Researcher: The target is an SCP2 domain-containing protein from Bacillaceae.

Target sequence: MLELLRVLVEEVNTRGHLASLLTNQLTVLLRSEEEEVILKIENGQLILNQNQEERVDVVISGKNPDLNKLVLGEIKLRTASKNNEIDLKSTMRASLLLESLFILAIPKQNQFIAG

Starting nanobody sequence: QVQLQESGGGLVQAGGSLRLSCAASGSVGLIVLDGWYRQAPGKQRELLASINDGGRSSYADSVKDRFTISRDNAKNTVYLQINSLKPEDTAVYYCNSEIRDSGGGYNKYWGQGTQVTVSS

The predicted pose of the binder on its target:
Amino acid sequence: MLELLRVLVEEVNTRGHLASLLTNQLTVLLRSEEEEVILKIENGQLILNQNQEERVDVVISGKNPDLNKLVLGEIKLRTASKNNEIDLKSTMRASLLLESLFILAIPKQNQFIAG
Amino acid sequence: QVQLQESGGGLVQAGGSLRLSCAASGSVGLIVLDGWYRQAPGKQRELLASINDGGRSSYADSVKDRFTISRDNAKNTVYLQINSLKPEDTAVYYCNSEIRDSGGGYNKYWGQGTQVTVSS
Repeated sequence: MLELLRVLVEEVNTRGHLASLLTNQLTVLLRSEEEEVILKIENGQLILNQNQEERVDVVISGKNPDLNKLVLGEIKLRTASKNNEIDLKSTMRASLLLESLFILAIPKQNQFIAG
Repeated sequence: QVQLQESGGGLVQAGGSLRLSCAASGSVGLIVLDGWYRQAPGKQRELLASINDGGRSSYADSVKDRFTISRDNAKNTVYLQINSLKPEDTAVYYCNSEIRDSGGGYNKYWGQGTQVTVSS
């Protein structure tokens, strides 16, 4: 999960192709059986860290393989939640933003690099 | 403010069982996730089990056959039944609750920890 999120952050911050999704602050906790990672939207940029946050806006929990598919854009956030593949705690607005982010951040051709 | 109170720890012989409790008090809003963690000296804190507001539970592979998480919504209390205890289970056990606030976010709260010691 963490390495794929590093690729996602690099693509989004470097290419700027999703800048319109990054206008408001958002703090997202992604949790698997192996790791917890914080993904933040701050100052028009994505920030990734593993420090604890006392308050988050969104919690995404699941098994590491399912979270990997989510970050790669191979499954849709809200569909995965409906199918109980992940657990999603979010407002509707944040869930739509994150679904767009995860689907659009990494081009499908670059999946060979991400693994 | 929310306060979490853990209880039920102690000294137990190998093969024994304990039931840990974590009661939430104060301005308790909607609890969306409860979890149990443990930390042995010199090791990182590890997630053992969680249960969400819909009653769906999840377990670490290392404990899924021996530990059971459950929740009593009327008492705002989460339980961890820990069976077939081994000396390797010796640790401080922490509860954690994630509680939705009025702004649509989620705040994390931690208990103080309860010591579980398993003698051989």

Modeller: Every structure, gain, loss and neutral effect described here is computed rather than measured.

Researcher: Numbering each chain sequentially, what does Lys108→Gln in the binder's CDR3 do?

Modeller: It ranks better and becomes the current lead. Lys108 forms a salt bridge with target Glu36 but sits near the positive target Arg31. Glutamine keeps the backbone hydrogen bond to target Glu54 and also rests against that residue. Relief from repulsion may outweigh the lost salt bridge.

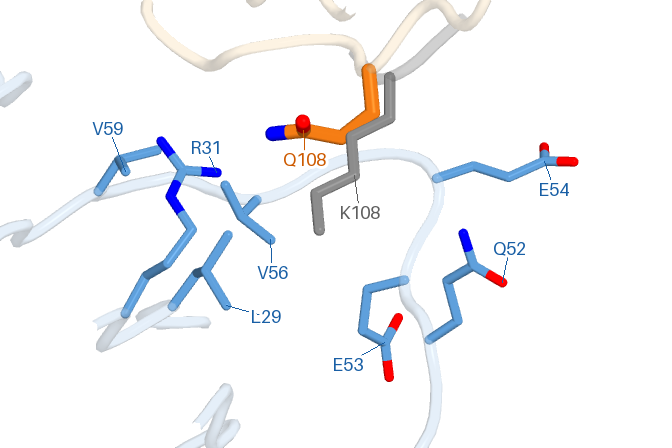
Lys108→Gln, with the old side chain gray, the new one orange and target residues, including Arg31 and Glu54, blue. Dashes in these pictures mark polar contacts in a single prediction; some don't hold up in repeat predictions, and the text doesn't count them.

Researcher: With Gln108 in place, what about Leu30→Ser in CDR1?

Modeller: The edit is predicted to be neutral and is not kept. Neither side chain touches the target consistently. A few contacts elsewhere disappear, including binder Asn52's hydrogen bond to target Asp87, without evident cost.

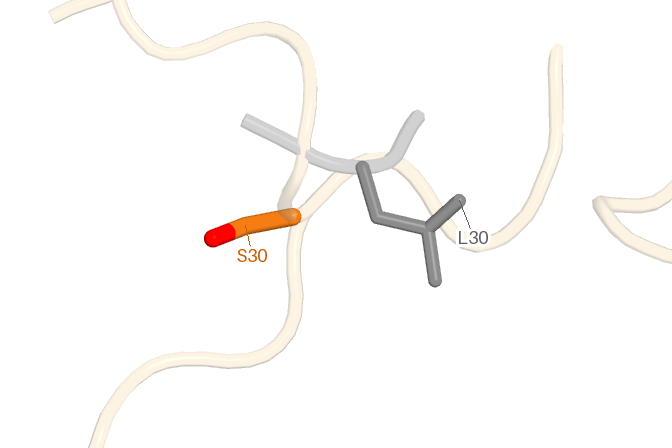
Leu30→Ser, with the old binder overlaid on the new pose and no target residue near enough to draw.

Researcher: And Tyr106→Asp in CDR3?

Modeller: Predicted affinity falls sharply. Tyr106 lies against target Asp57 and Lys89 and hydrogen-bonds to the target backbone at Val56 and Ser90. The variant has no reliable bound arrangement, plausibly because aspartate removes the broad ring and puts a negative charge near Asp57.

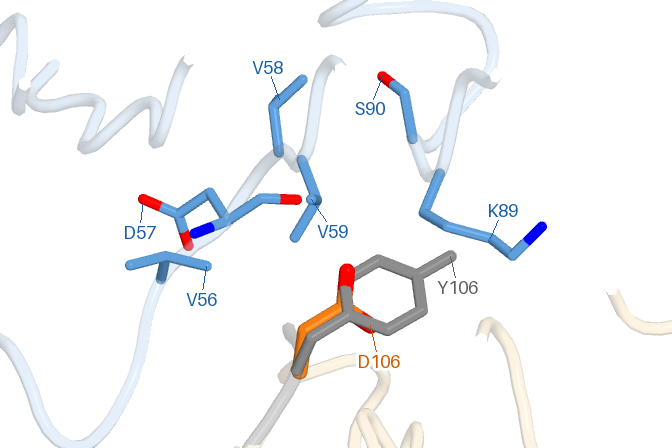
Tyr106→Asp overlaid on the lead's pose, with target Val56, Asp57, Lys89 and Ser90.

Researcher: How does Gly103→Asn in the same loop fare?

Modeller: It ranks about level, so the current lead stands. Both residues only graze target Arg55, and the added amide finds no steady partner.

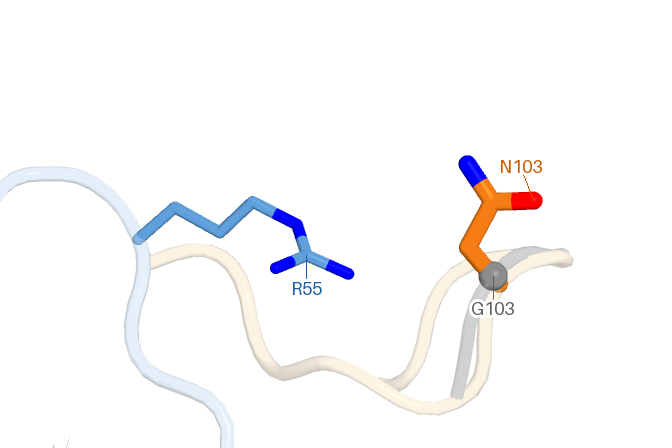
Gly103→Asn beside target Arg55.

Researcher: What happens with Arg100→Asn, also in CDR3?

Modeller: The variant ranks far worse and cannot be placed confidently on the target. Arg100 only brushes target Thr91, so its contacts do not explain so large a loss.

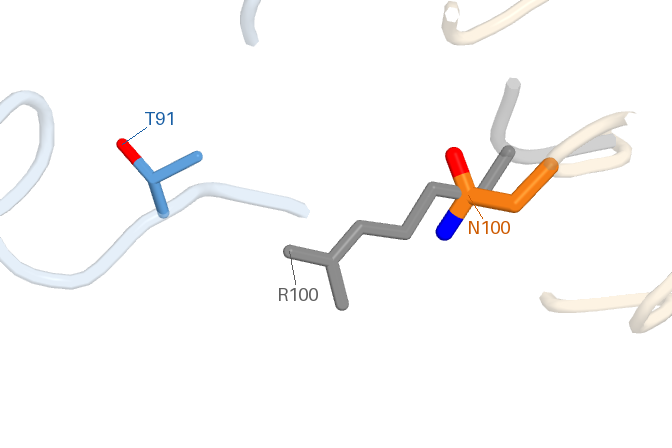
Arg100→Asn overlaid on the lead's pose, with target Thr91.

Researcher: What about nearby Gly104→Glu?

Modeller: It is predicted to diminish binding. Gly104 lightly touches target Arg55, Asp57 and Thr91. Glutamate settles against Thr91, while binder Asn107 loses its contact with Arg55. A side chain here may disturb how the loop sits.

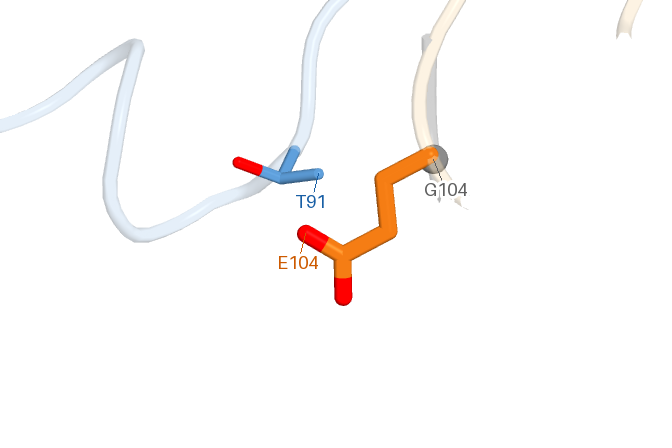
Gly104→Glu beside target Thr91.

Researcher: And Asp101→Leu in CDR3?

Modeller: Predicted affinity falls. Asp101 forms a salt bridge with target Arg55, whereas leucine can only lean against it. The binder's contacts also shift elsewhere, with gains at target Glu33 and losses at Asn84 and Asp87, so the missing charge may be only part of the cause.

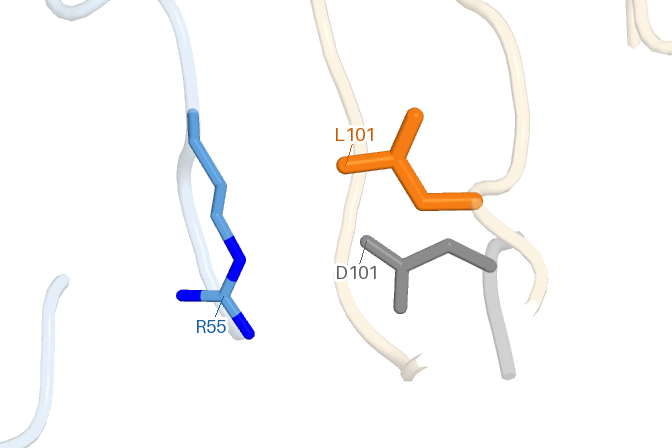
Asp101→Leu beside target Arg55.

Researcher: How about Asp101→Glu?

Modeller: That is predicted to be strongly deleterious, and no dependable pose emerges. Glutamate retains the charge that pairs with target Arg55, so charge cannot explain it. The extra length may fit this lead poorly.

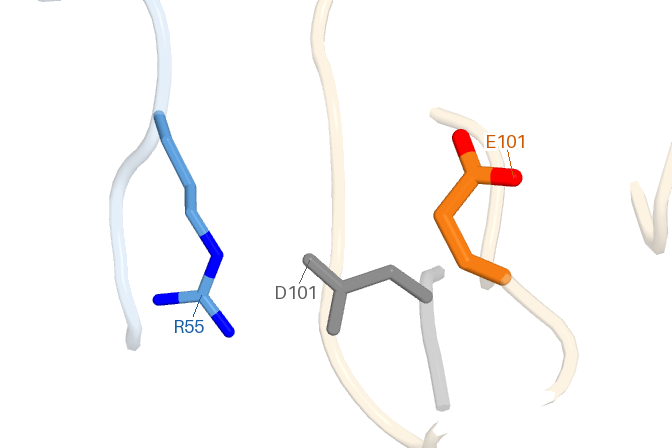
Asp101→Glu overlaid on the lead's pose, with target Arg55.

Researcher: In CDR2, what does Arg56→Ser do?

Modeller: It ranks far worse, and the binder's placement becomes uncertain. Arg56 rests against target Asn84, which serine may be too short to reach, though that contact alone hardly explains the size of the drop.

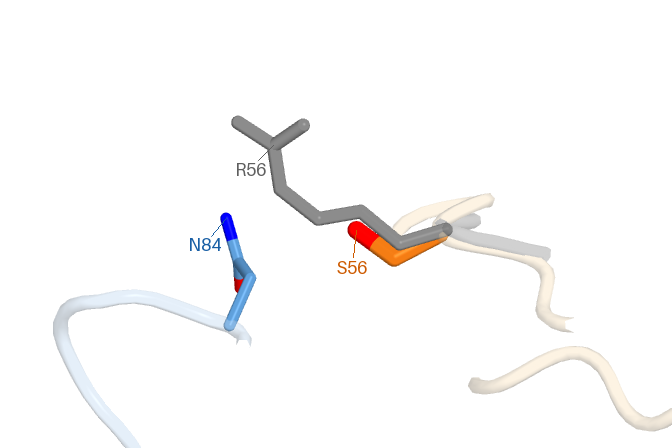
Arg56→Ser overlaid on the lead's pose, with target Asn84.

Researcher: Back in CDR3, what about Gly104→Lys?

Modeller: Predicted affinity falls steeply, with no trustworthy pose. Lysine would bring bulk and positive charge near target Arg55. Since glutamate also loses ground here, glycine's small size or backbone freedom probably matters.

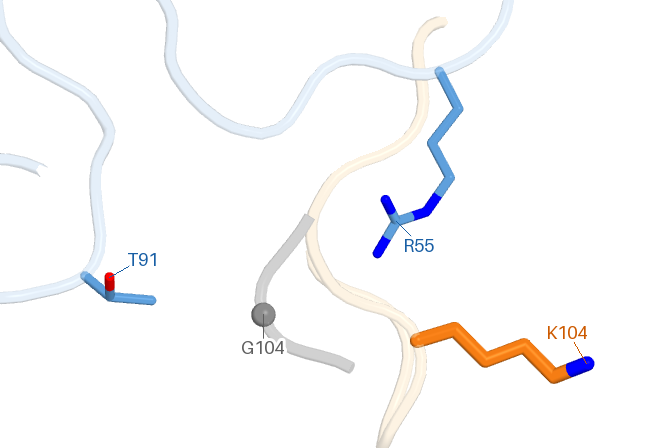
Gly104→Lys overlaid on the lead's pose, with target Arg55 and Thr91.

Researcher: And Asn96→Asp, near the start of CDR3?

Modeller: It is predicted to diminish binding greatly. Asn96 makes only glancing contact with target Arg31. An acid might seem a natural partner for arginine, yet the variant finds no convincing placement, and the contacts do not say why.

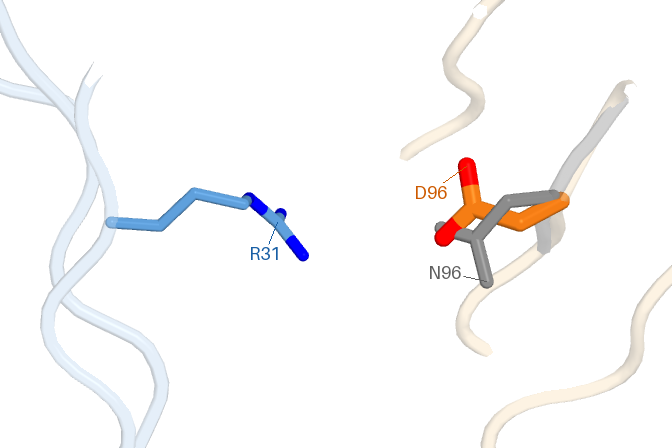
Asn96→Asp overlaid on the lead's pose, with target Arg31.

Researcher: What does Glu98→Leu in CDR3 do?

Modeller: Predicted affinity rises markedly, making this the current lead. Glu98 forms a salt bridge with target Arg31 and touches target Val59. Leucine gives up the bridge and nestles against Leu29 and Val59 on the target's strands, a nonpolar patch that probably suits it better than a charged group.

Target Arg31 meanwhile gains contacts with binder Leu33 and Asp34, and binder Tyr37 packs against target Glu36. These may help offset the bridge and a few contacts lost elsewhere.

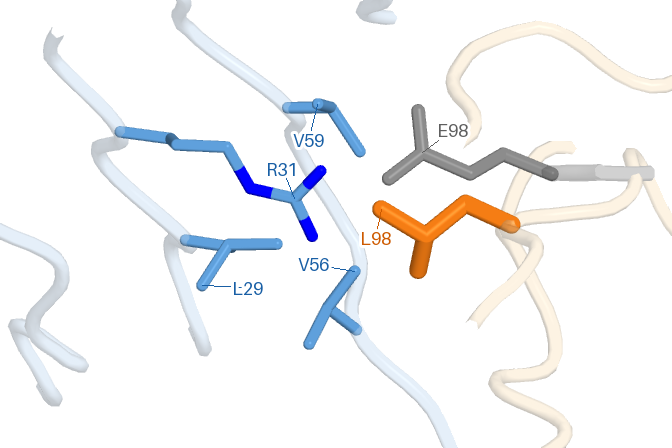
Glu98→Leu among target Leu29, Arg31, Val56 and Val59.

Researcher: With Leu98 and Gln108 carried forward, what about Leu33→Glu in CDR1?

Modeller: It ranks worse. Leucine lies against target Arg31, while glutamate forms salt bridges with target Arg31 and Lys89 but approaches the negative target Asp87. Binder Asp34 and Ser50 also lose their hydrogen bonds to Arg31. Those losses and the repulsion may outweigh the new bridges.

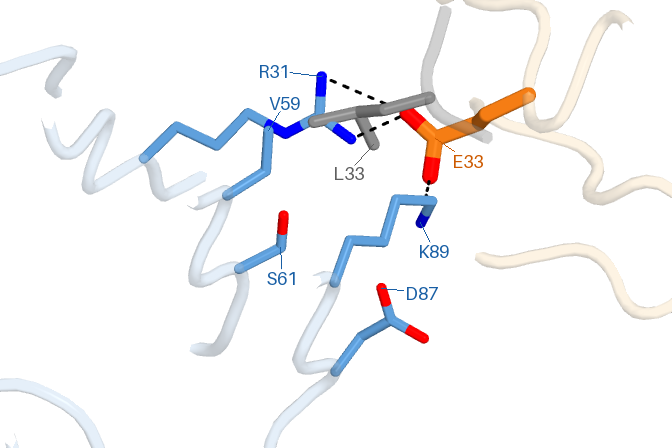
Leu33→Glu among target Arg31, Asp87 and Lys89.

Researcher: How does Arg56→Lys in CDR2 fare?

Modeller: Predicted affinity holds about steady, so arginine stays. Both long, positive side chains can donate a hydrogen bond, and both reach the backbone of target Asn84.

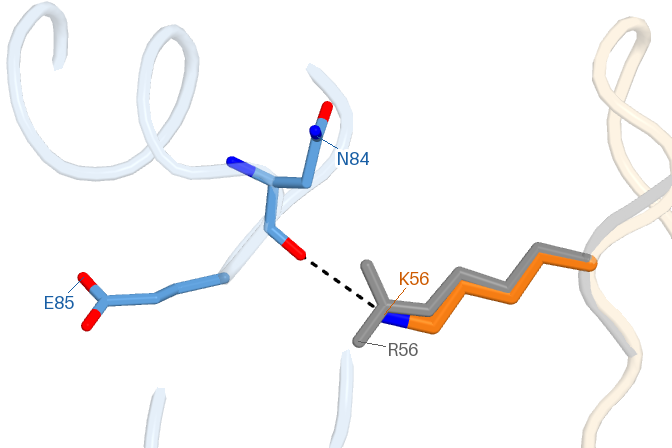
Arg56→Lys beside target Asn84 and Glu85.

Researcher: And Arg56→Asn?

Modeller: It is predicted to be neutral and is not adopted. Asparagine has no lasting target contact, so the bond to target Asn84 looks dispensable in this lead. Serine's large loss occurs with Glu98 still present. Leu98 may make the interface more tolerant, but the substitutions differ too, so that is uncertain.

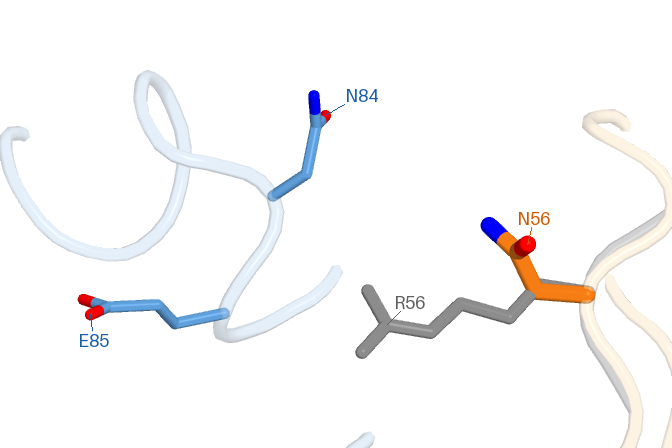
Arg56→Asn beside target Asn84 and Glu85.

Researcher: What about Asp101→Gly in CDR3?

Modeller: It ranks about the same, leaving the current lead unchanged. The salt bridge to target Arg55 vanishes with no contact in its place, so it appears unnecessary here. Leucine and glutamate may suffer from their size, or the earlier lead may be more sensitive.

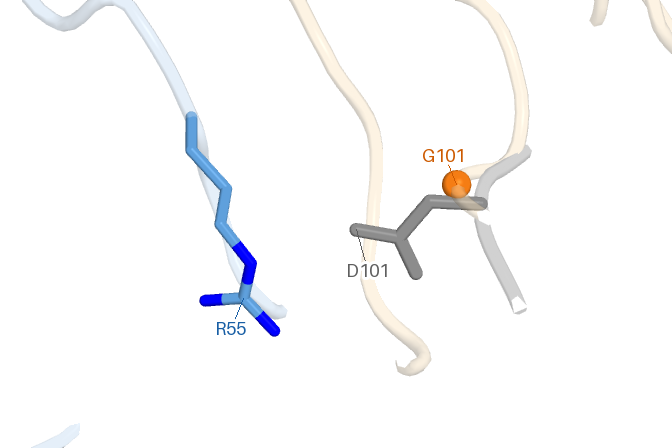
Asp101→Gly beside target Arg55.

Researcher: And Leu33→Tyr in CDR1?

Modeller: That edit is predicted to be deleterious. Tyrosine spreads across target Val59, Ser61, Asp87 and Lys89 and hydrogen-bonds to Asp87, but gives up leucine's packing against target Arg31. As with glutamate, binder Asp34 and Ser50 lose their bonds to Arg31, and binder Leu47 leaves target Glu34. The shared losses suggest that this network matters more than the added contacts.

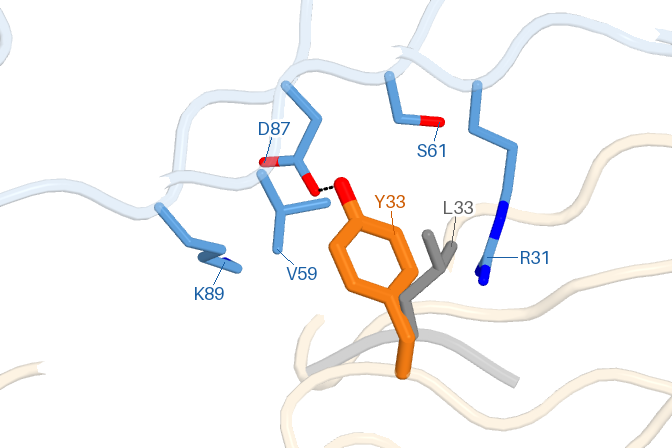
Leu33→Tyr among target Arg31, Val59, Ser61, Asp87 and Lys89.

Researcher: Which design comes out best overall?

Modeller: The one carrying Lys108→Gln and Glu98→Leu. It ranks far better than the start, and its interface is confidently predicted.

Final sequence: QVQLQESGGGLVQAGGSLRLSCAASGSVGLIVLDGWYRQAPGKQRELLASINDGGRSSYADSVKDRFTISRDNAKNTVYLQINSLKPEDTAVYYCNSLIRDSGGGYNQYWGQGTQVTVSS

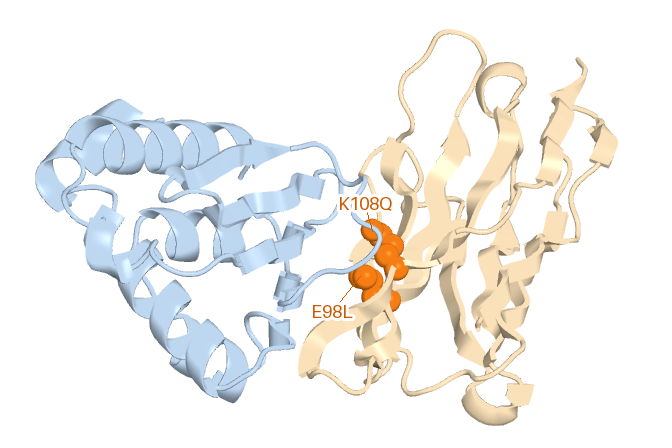
The final complex, with the target pale blue, the binder pale orange and the changed side chains at 98 and 108 as orange spheres.

Researcher: What does this target want from a binder?

Modeller: The predictions favor a nonpolar side chain at binder position 98 against target Leu29 and Val59, and tyrosine at 106 across target Asp57, Val59 and Lys89. At 108 they prefer neutral glutamine to lysine, with its backbone bonded to target Glu54. They also favor leucine at 33, with binder Asp34 and Ser50 hydrogen-bonded to target Arg31.

They argue against glutamate or tyrosine at 33, even though both add contacts. Judging from the lead that still has Glu98, they favor keeping binder Asn96, Arg100 and Gly104, and avoiding aspartate at 106, serine at 56, and leucine or glutamate at 101. With Leu98 present, lysine or asparagine at 56 and glycine at 101 are tolerated but bring no predicted gain.